Designing a minibinder against methylated-DNA--protein-cysteine methyltransferase

The target is a bacterial methylated-DNA--protein-cysteine methyltransferase.

Target sequence: MPHFNSELFRQEVINIVSQIPRGRVLTYGQIARLAGHPLHARHVGNALHGLSDEAIPCHRVVNSAGRLAPNWPEQRQLLESEGVLFKPNGNVDLKQAQWEITAFSEP

Starting binder sequence: SESLRKDLQIAEGSLTDVQADLQYVKDLIEEYEKSGSEEDKKEVQEAIEDAESEYSDLKDNIEDVKENLAKQ

Predicted starting complex, target first:
Amino acid sequence: MPHFNSELFRQEVINIVSQIPRGRVLTYGQIARLAGHPLHARHVGNALHGLSDEAIPCHRVVNSAGRLAPNWPEQRQLLESEGVLFKPNGNVDLKQAQWEITAFSEP
Amino acid sequence: SESLRKDLQIAEGSLTDVQADLQYVKDLIEEYEKSGSEEDKKEVQEAIEDAESEYSDLKDNIEDVKENLAKQ
């Protein structure tokens, strides 16, 4: 793409996040790459800001270490209710929960 | 050792994120060099802080690999 379009990026981010299976997570970096903008991981958080978790499963998005969003205490309980395991440091166990979506658009 | 390979793949993902953060810092430095503005300088500073945070996460993921290997 010749330039970054934030409206199209947001739509693609929402599309990707809506498809994360129950009990799985994606990282901001994975979502940015899937949306075609691998350098825009920080903009994934911006694109999701203010969206209702009832509309799409924003709670299934974590950082590359499995760290949760800092001002969202309910996020851990939501993930635990889906069977997601946590490491002792409070981060998601990505080995167990990370969705290995290399075939998201695969026929 | 599937578990060990998975921990390494996670660390590789963190490394990729650090590399992307540094490329973003490089692009912002170029914009700051053109403008000289305090706004652009602040954006560079914030991007550097983000890169440092991702680097700390990479170190944590590498420690997971080391801990897993020690348990083999």

All structures and binding outcomes here come from computation, not from experiment.

Step 1. What does Y24E, in the binder's first helix, do to the starting design?

Result: Predicted affinity holds steady. Tyr24 rests against target Arg42, whereas glutamate forms a salt bridge with it, as binder Glu43 now does too. The charge pairing may simply offset the lost aromatic packing. The starting design remains the template, the best design so far, on which each step builds.

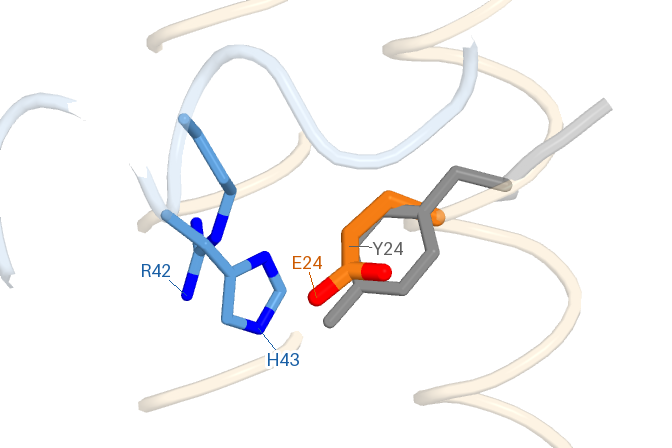
Y24E beside target Arg42 and His43, with the old side chain gray, the new one orange and target residues blue. Here and below, any dashes link polar atoms that lie close in one sampled model; a bond that most other predictions lack is treated as absent in the text.

Step 2. How does D57A, in the second helix, fare?

Result: Predicted affinity rises, and D57A enters the template. Asp57 hydrogen-bonds to target Asn63, touches Ala65 and pairs with Arg67, while alanine only grazes that loop. However, binder Ser56 gains a hydrogen bond to target Arg67, and binder Glu43 and Glu46 gain salt bridges to target Arg42. A smaller residue may let the whole helix settle more favorably.

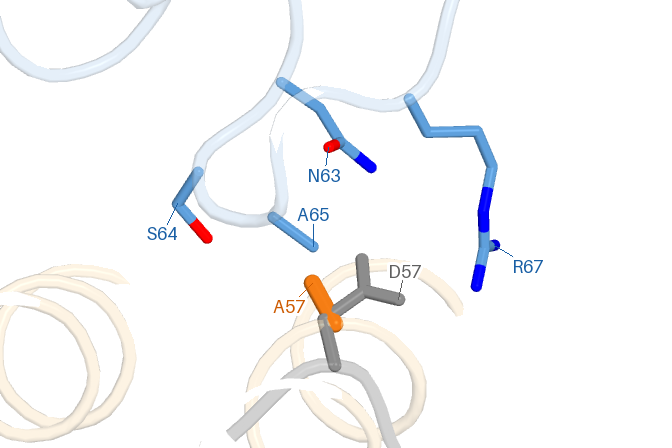
D57A with target Asn63, Ser64, Ala65 and Arg67.

Step 3. What follows from S3Y, near the start of the first helix?

Result: Predicted affinity falls, so Ser3 stays. Its hydroxyl hydrogen-bonds to target Lys95, which tyrosine hardly contacts. The ring probably carries the hydroxyl too far out to keep that bond.

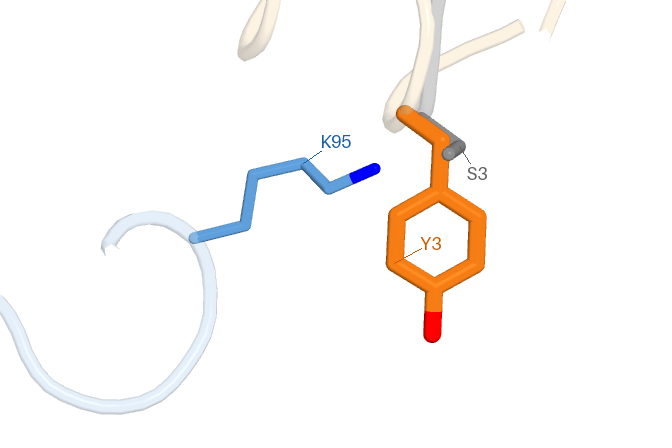
S3Y with target Lys95.

Step 4. What happens with K6W+D50E, one mutation in each helix?

Result: Predicted affinity falls sharply, and neither is kept. In the template, binder Lys6 lies against target Lys95 and pairs with Glu100, while binder Asp50 forms a salt bridge with target Arg42. The variant cannot be placed reliably on the target, so its contacts are unknown, and neither mutation can be singled out.

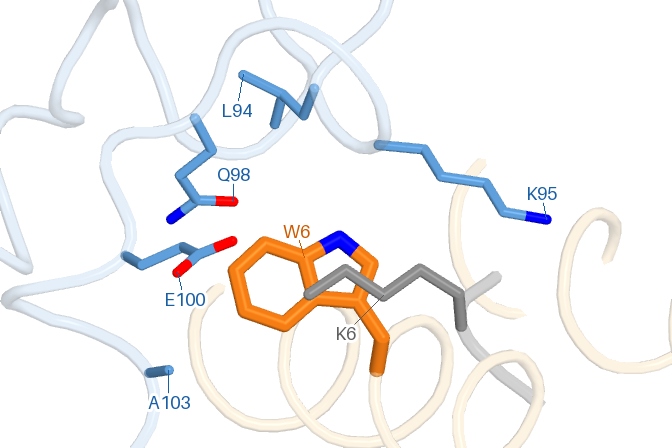
K6W with target Leu94, Lys95, Gln98, Glu100 and Ala103.

Step 5. How does the template respond to D17L, midway along the first helix?

Result: There is a large fall in predicted affinity, and Asp17 is retained. Leucine has no charge to sustain the aspartate's salt bridge to target Arg33. That loss is a plausible cause, though the modelled complex is too uncertain to show what leucine does.

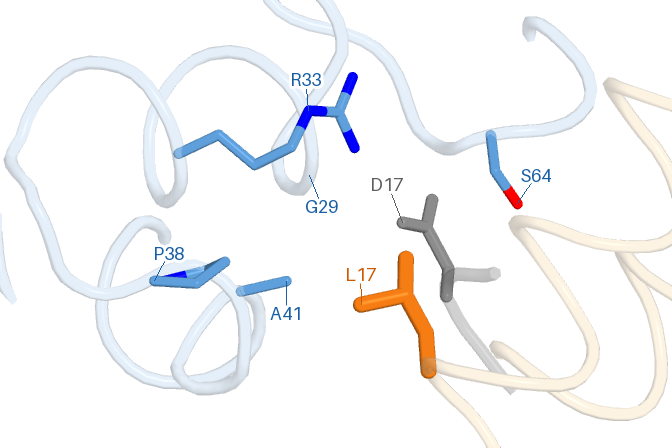
D17L with target Gly29, Arg33, Pro38, Ala41 and Ser64.

Step 6. What about D17E+E54M, which spans both helices?

Result: Predicted affinity falls steeply, and the pair is discarded. No dependable binding arrangement emerges. Glu17 keeps its charge but may be too long to pair well with target Arg33, and methionine is a poor substitute in the hydrogen bond from binder Glu54 to target Ser64. Either or both could be responsible.

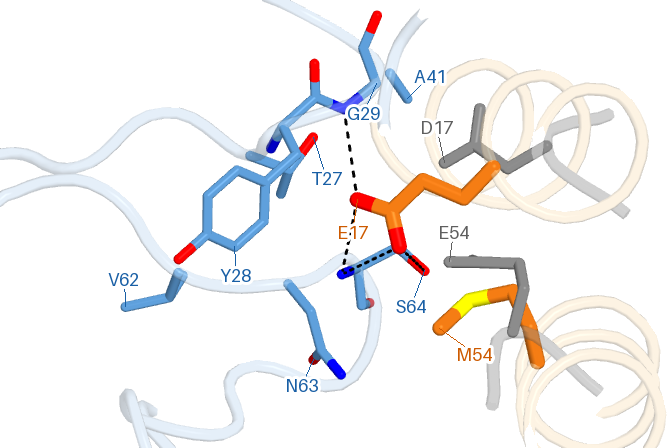
D17E+E54M with target residues including Tyr28, Ala41, Asn63 and Ser64.

Step 7. What is the effect of D50F, in the second helix?

Result: Predicted affinity rises sharply, and Phe50 joins the template. Aspartate touches target Arg42 and forms a salt bridge with it; phenylalanine instead lies against both Ala41 and Arg42. The alanine methyl and the arginine's hydrocarbon stem apparently suit a ring better than a charge. Nearby, binder Tyr24 trades target Arg42 for His40, and binder Ala20 leaves target Leu39.

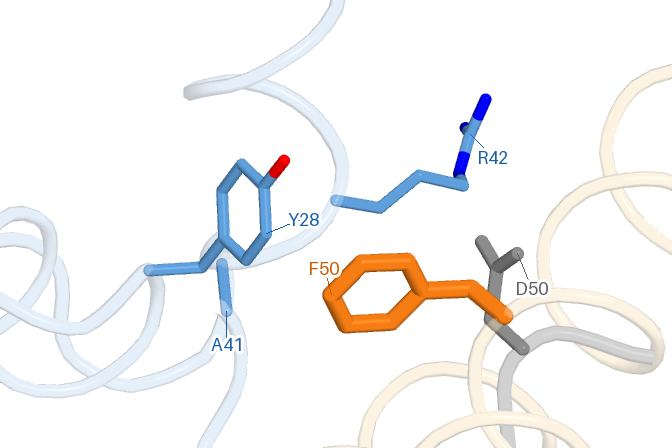
D50F with target Tyr28, Ala41 and Arg42.

Step 8. Where does E30K+F50D, in the first and second helices respectively, lead?

Result: Predicted affinity falls a long way, leaving the template as it is. Binder position 30 has no stable target contact with either side chain. Asp50 recovers its salt bridge to target Arg42 but gives up the packing against Ala41. Since this reverses step 7, losing the ring is the likely main cause.

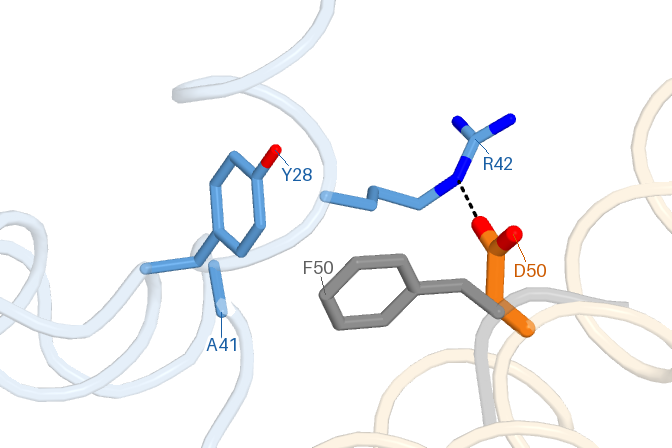
F50D with target Tyr28, Ala41 and Arg42.

Step 9. What does F50Y do at the same position?

Result: Predicted affinity is about the same, so Phe50 stays. Tyrosine covers target Ala41 and Arg42 just as phenylalanine does, suggesting that the ring matters and the hydroxyl adds little.

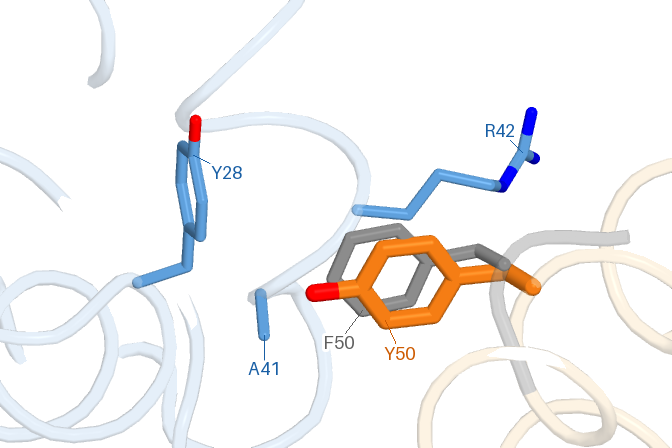
F50Y with target Tyr28, Ala41 and Arg42.

Step 10. How does Q23V, in the first helix, compare with the template?

Result: Predicted affinity hardly moves, and Gln23 remains. Both side chains lean on Leu39 in a target loop, so this contact seems not to need glutamine's amide.

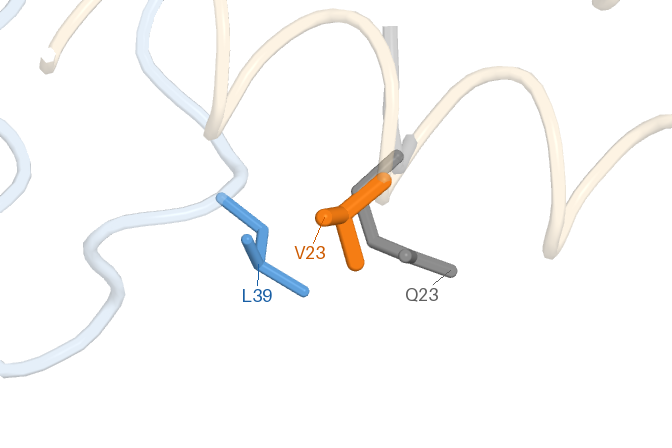
Q23V with target Leu39.

Step 11. What comes of I10Y, also in the first helix?

Result: Predicted affinity falls heavily, so Ile10 is kept. Both residues sit against target Leu94 and Lys95, and tyrosine adds hydrogen bonds to the Leu94 backbone and to target Gln98. Binder Asp7, however, loses its packing against target Lys95. The bulkier ring may crowd this patch at a cost the new bonds cannot repay.

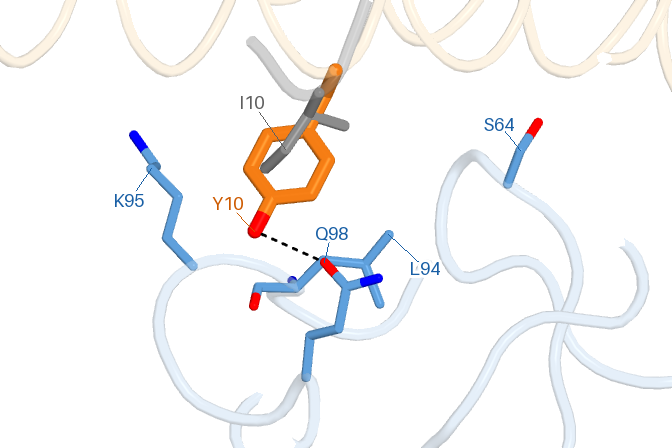
I10Y with target Ser64, Leu94, Lys95 and Gln98.

Step 12. How does D7E+A47Y, with a mutation in each helix, turn out?

Result: Predicted affinity falls, and both are dropped. Glu7 preserves the aspartate's packing and salt bridge with target Lys95. Where Ala47 only brushes target Arg42, tyrosine presses against Arg42 and His43 and hydrogen-bonds to the target backbone at Leu39, Ala41 and Arg42. These contacts do not explain the fall, and neither mutation is tested alone.

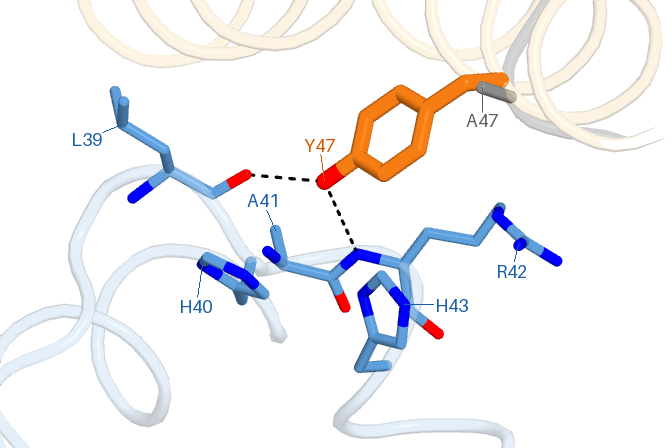
A47Y with target Leu39, His40, Ala41, Arg42 and His43.

Step 13. What happens when the second helix receives E54K+D60I?

Result: A steep fall in predicted affinity rules out the pair. Lys54 loses the glutamate's hydrogen bond to target Ser64. Ile60 touches target Ala65 but forfeits the aspartate's salt bridge to Arg67 and hydrogen bond to Asn91. Binder Ser14 and Ser56 also lose their hydrogen bonds to the target. Together, the mutations appear to disrupt a polar network along the target's loops.

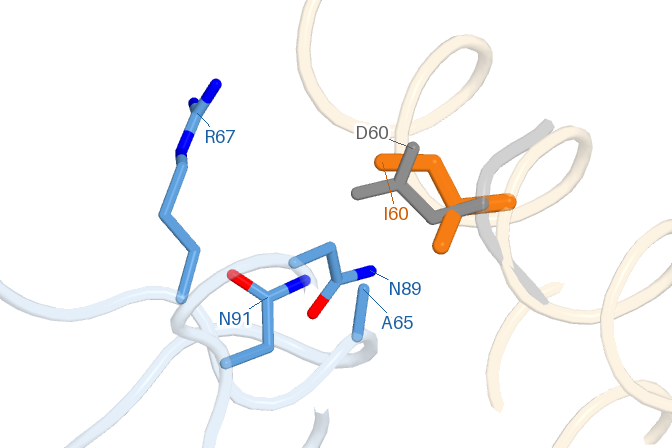
D60I with target Ala65, Arg67, Asn89 and Asn91.

Step 14. What is the outcome of N61S, in the second helix?

Result: Predicted affinity falls greatly, and Asn61 stays. Asparagine hydrogen-bonds to the backbone of target Ser64 and nestles against Ala65. Serine keeps neither contact, probably because it is too short, and a renewed contact between binder Ala20 and target Leu39 does not compensate.

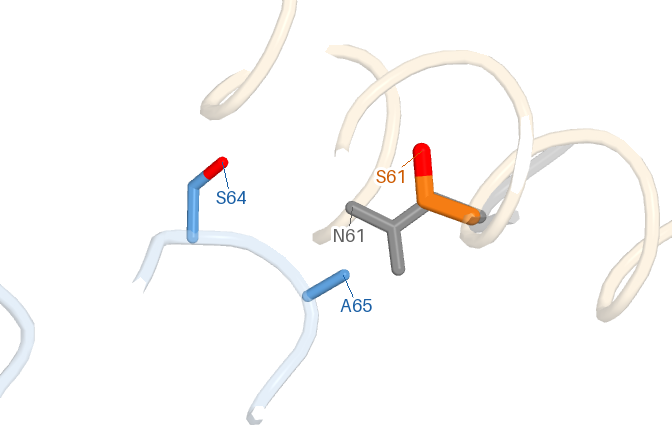
N61S with target Ser64 and Ala65.

Step 15. How does S56D, on the same helix, perform?

Result: Predicted affinity stays level, and the template keeps Ser56. The hydrogen bond to target Arg67 disappears, and aspartate finds no lasting partner despite its complementary charge. That bond seems to contribute little.

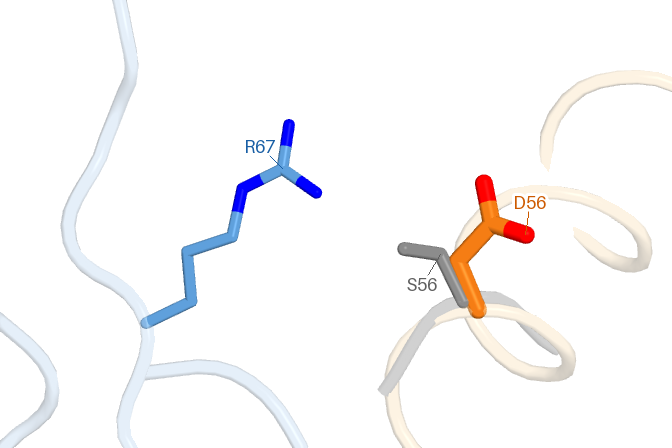
S56D with target Arg67.

Step 16. What does the charge reversal E63R do, late in the second helix?

Result: It leaves predicted affinity essentially unchanged and is not adopted. Neither side chain engages the target consistently, which probably explains the tolerance. Binder Asp64 loses its packing against target Lys87 without evident cost.

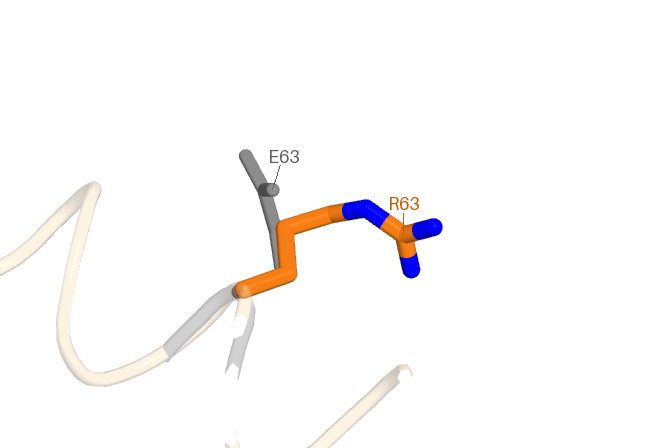
E63R, with no target residue near enough to draw.

Step 17. What follows from D27A, in the first helix?

Result: No clear change in predicted affinity appears, so Asp27 remains. Aspartate only skims target Leu39 and alanine has no regular contact, so there is apparently little to lose.

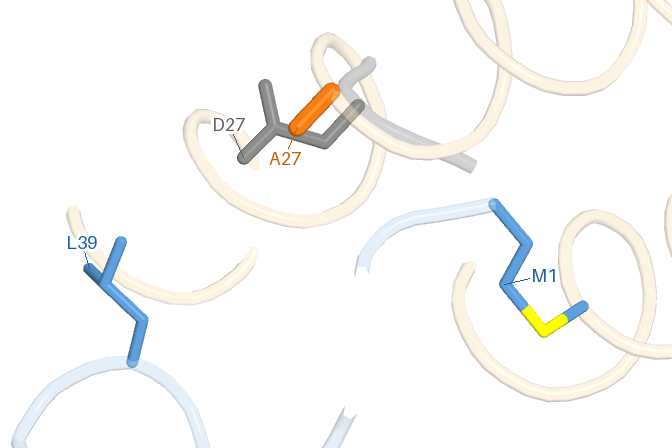
D27A with target Met1 and Leu39.

Step 18. How does G13Q+Y24E, both in the first helix, fare?

Result: Predicted affinity rises, and both enter the template. Gln13 reaches target Arg33, where glycine makes no stable contact. Glu24 exchanges the tyrosine's packing against target Leu39, His40 and His43 for a salt bridge to Arg42, which binder Ala47 now also contacts. The neutral result of Y24E in step 1 points toward Gln13, but the template has since changed, so the credit stays with the pair.

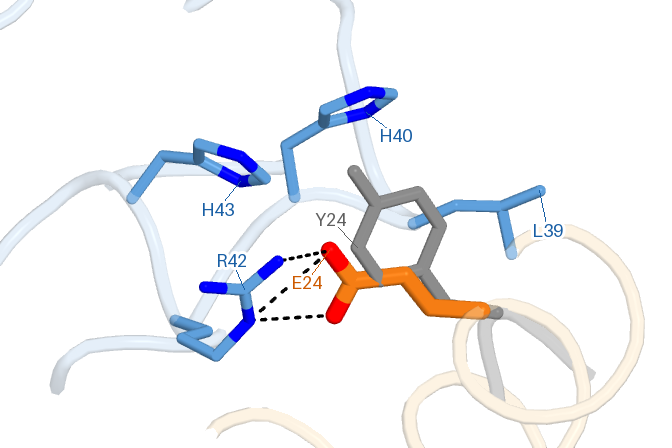
Y24E with target Leu39, His40, Arg42 and His43.

The best design overall carries G13Q+Y24E+D50F+D57A. Its predicted affinity is far above that of the start, and its interface is modelled with confidence.

Final binder sequence: SESLRKDLQIAEQSLTDVQADLQEVKDLIEEYEKSGSEEDKKEVQEAIEFAESEYSALKDNIEDVKENLAKQ

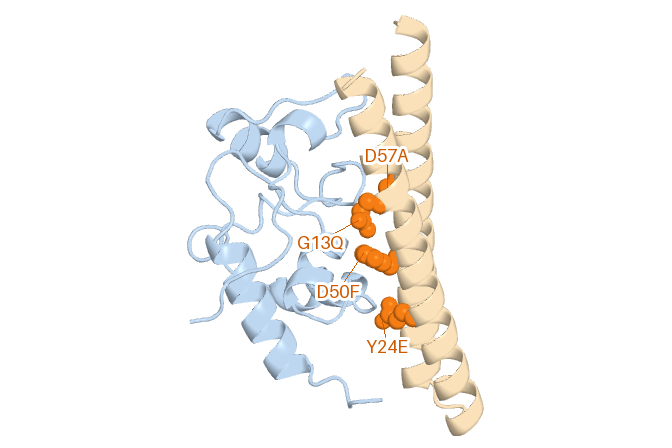
The final complex, with the target pale blue, the binder pale orange and side chains that differ from the start as orange spheres.

For this target, the predictions favor an aromatic ring at binder position 50, against target Ala41 and Arg42, and a small alanine at 57, beside target Ala65. They also favor binder Gln13 and Glu24 together, with Glu24 joining binder Glu43 and Glu46 around target Arg42.

The single mutations argue for keeping four binder residues: a short hydrogen-bonding Ser3 at target Lys95, an aliphatic Ile10 against target Leu94 and Lys95, an acidic Asp17 facing target Arg33, and Asn61, whose amide reaches the backbone of target Ser64. The charged binder residues Lys6, Glu54 and Asp60 also look worth keeping, though that evidence comes only from paired mutations. Binder positions 23, 27, 56 and 63 tolerate the substitutions tried.

The predictions disfavor tyrosine at binder position 3 or 10, leucine at 17, serine at 61 and a return to aspartate at 50 or 57. They also caution against choosing a side chain just for an extra salt bridge or hydrogen bond, since its size and fit appear to matter as much.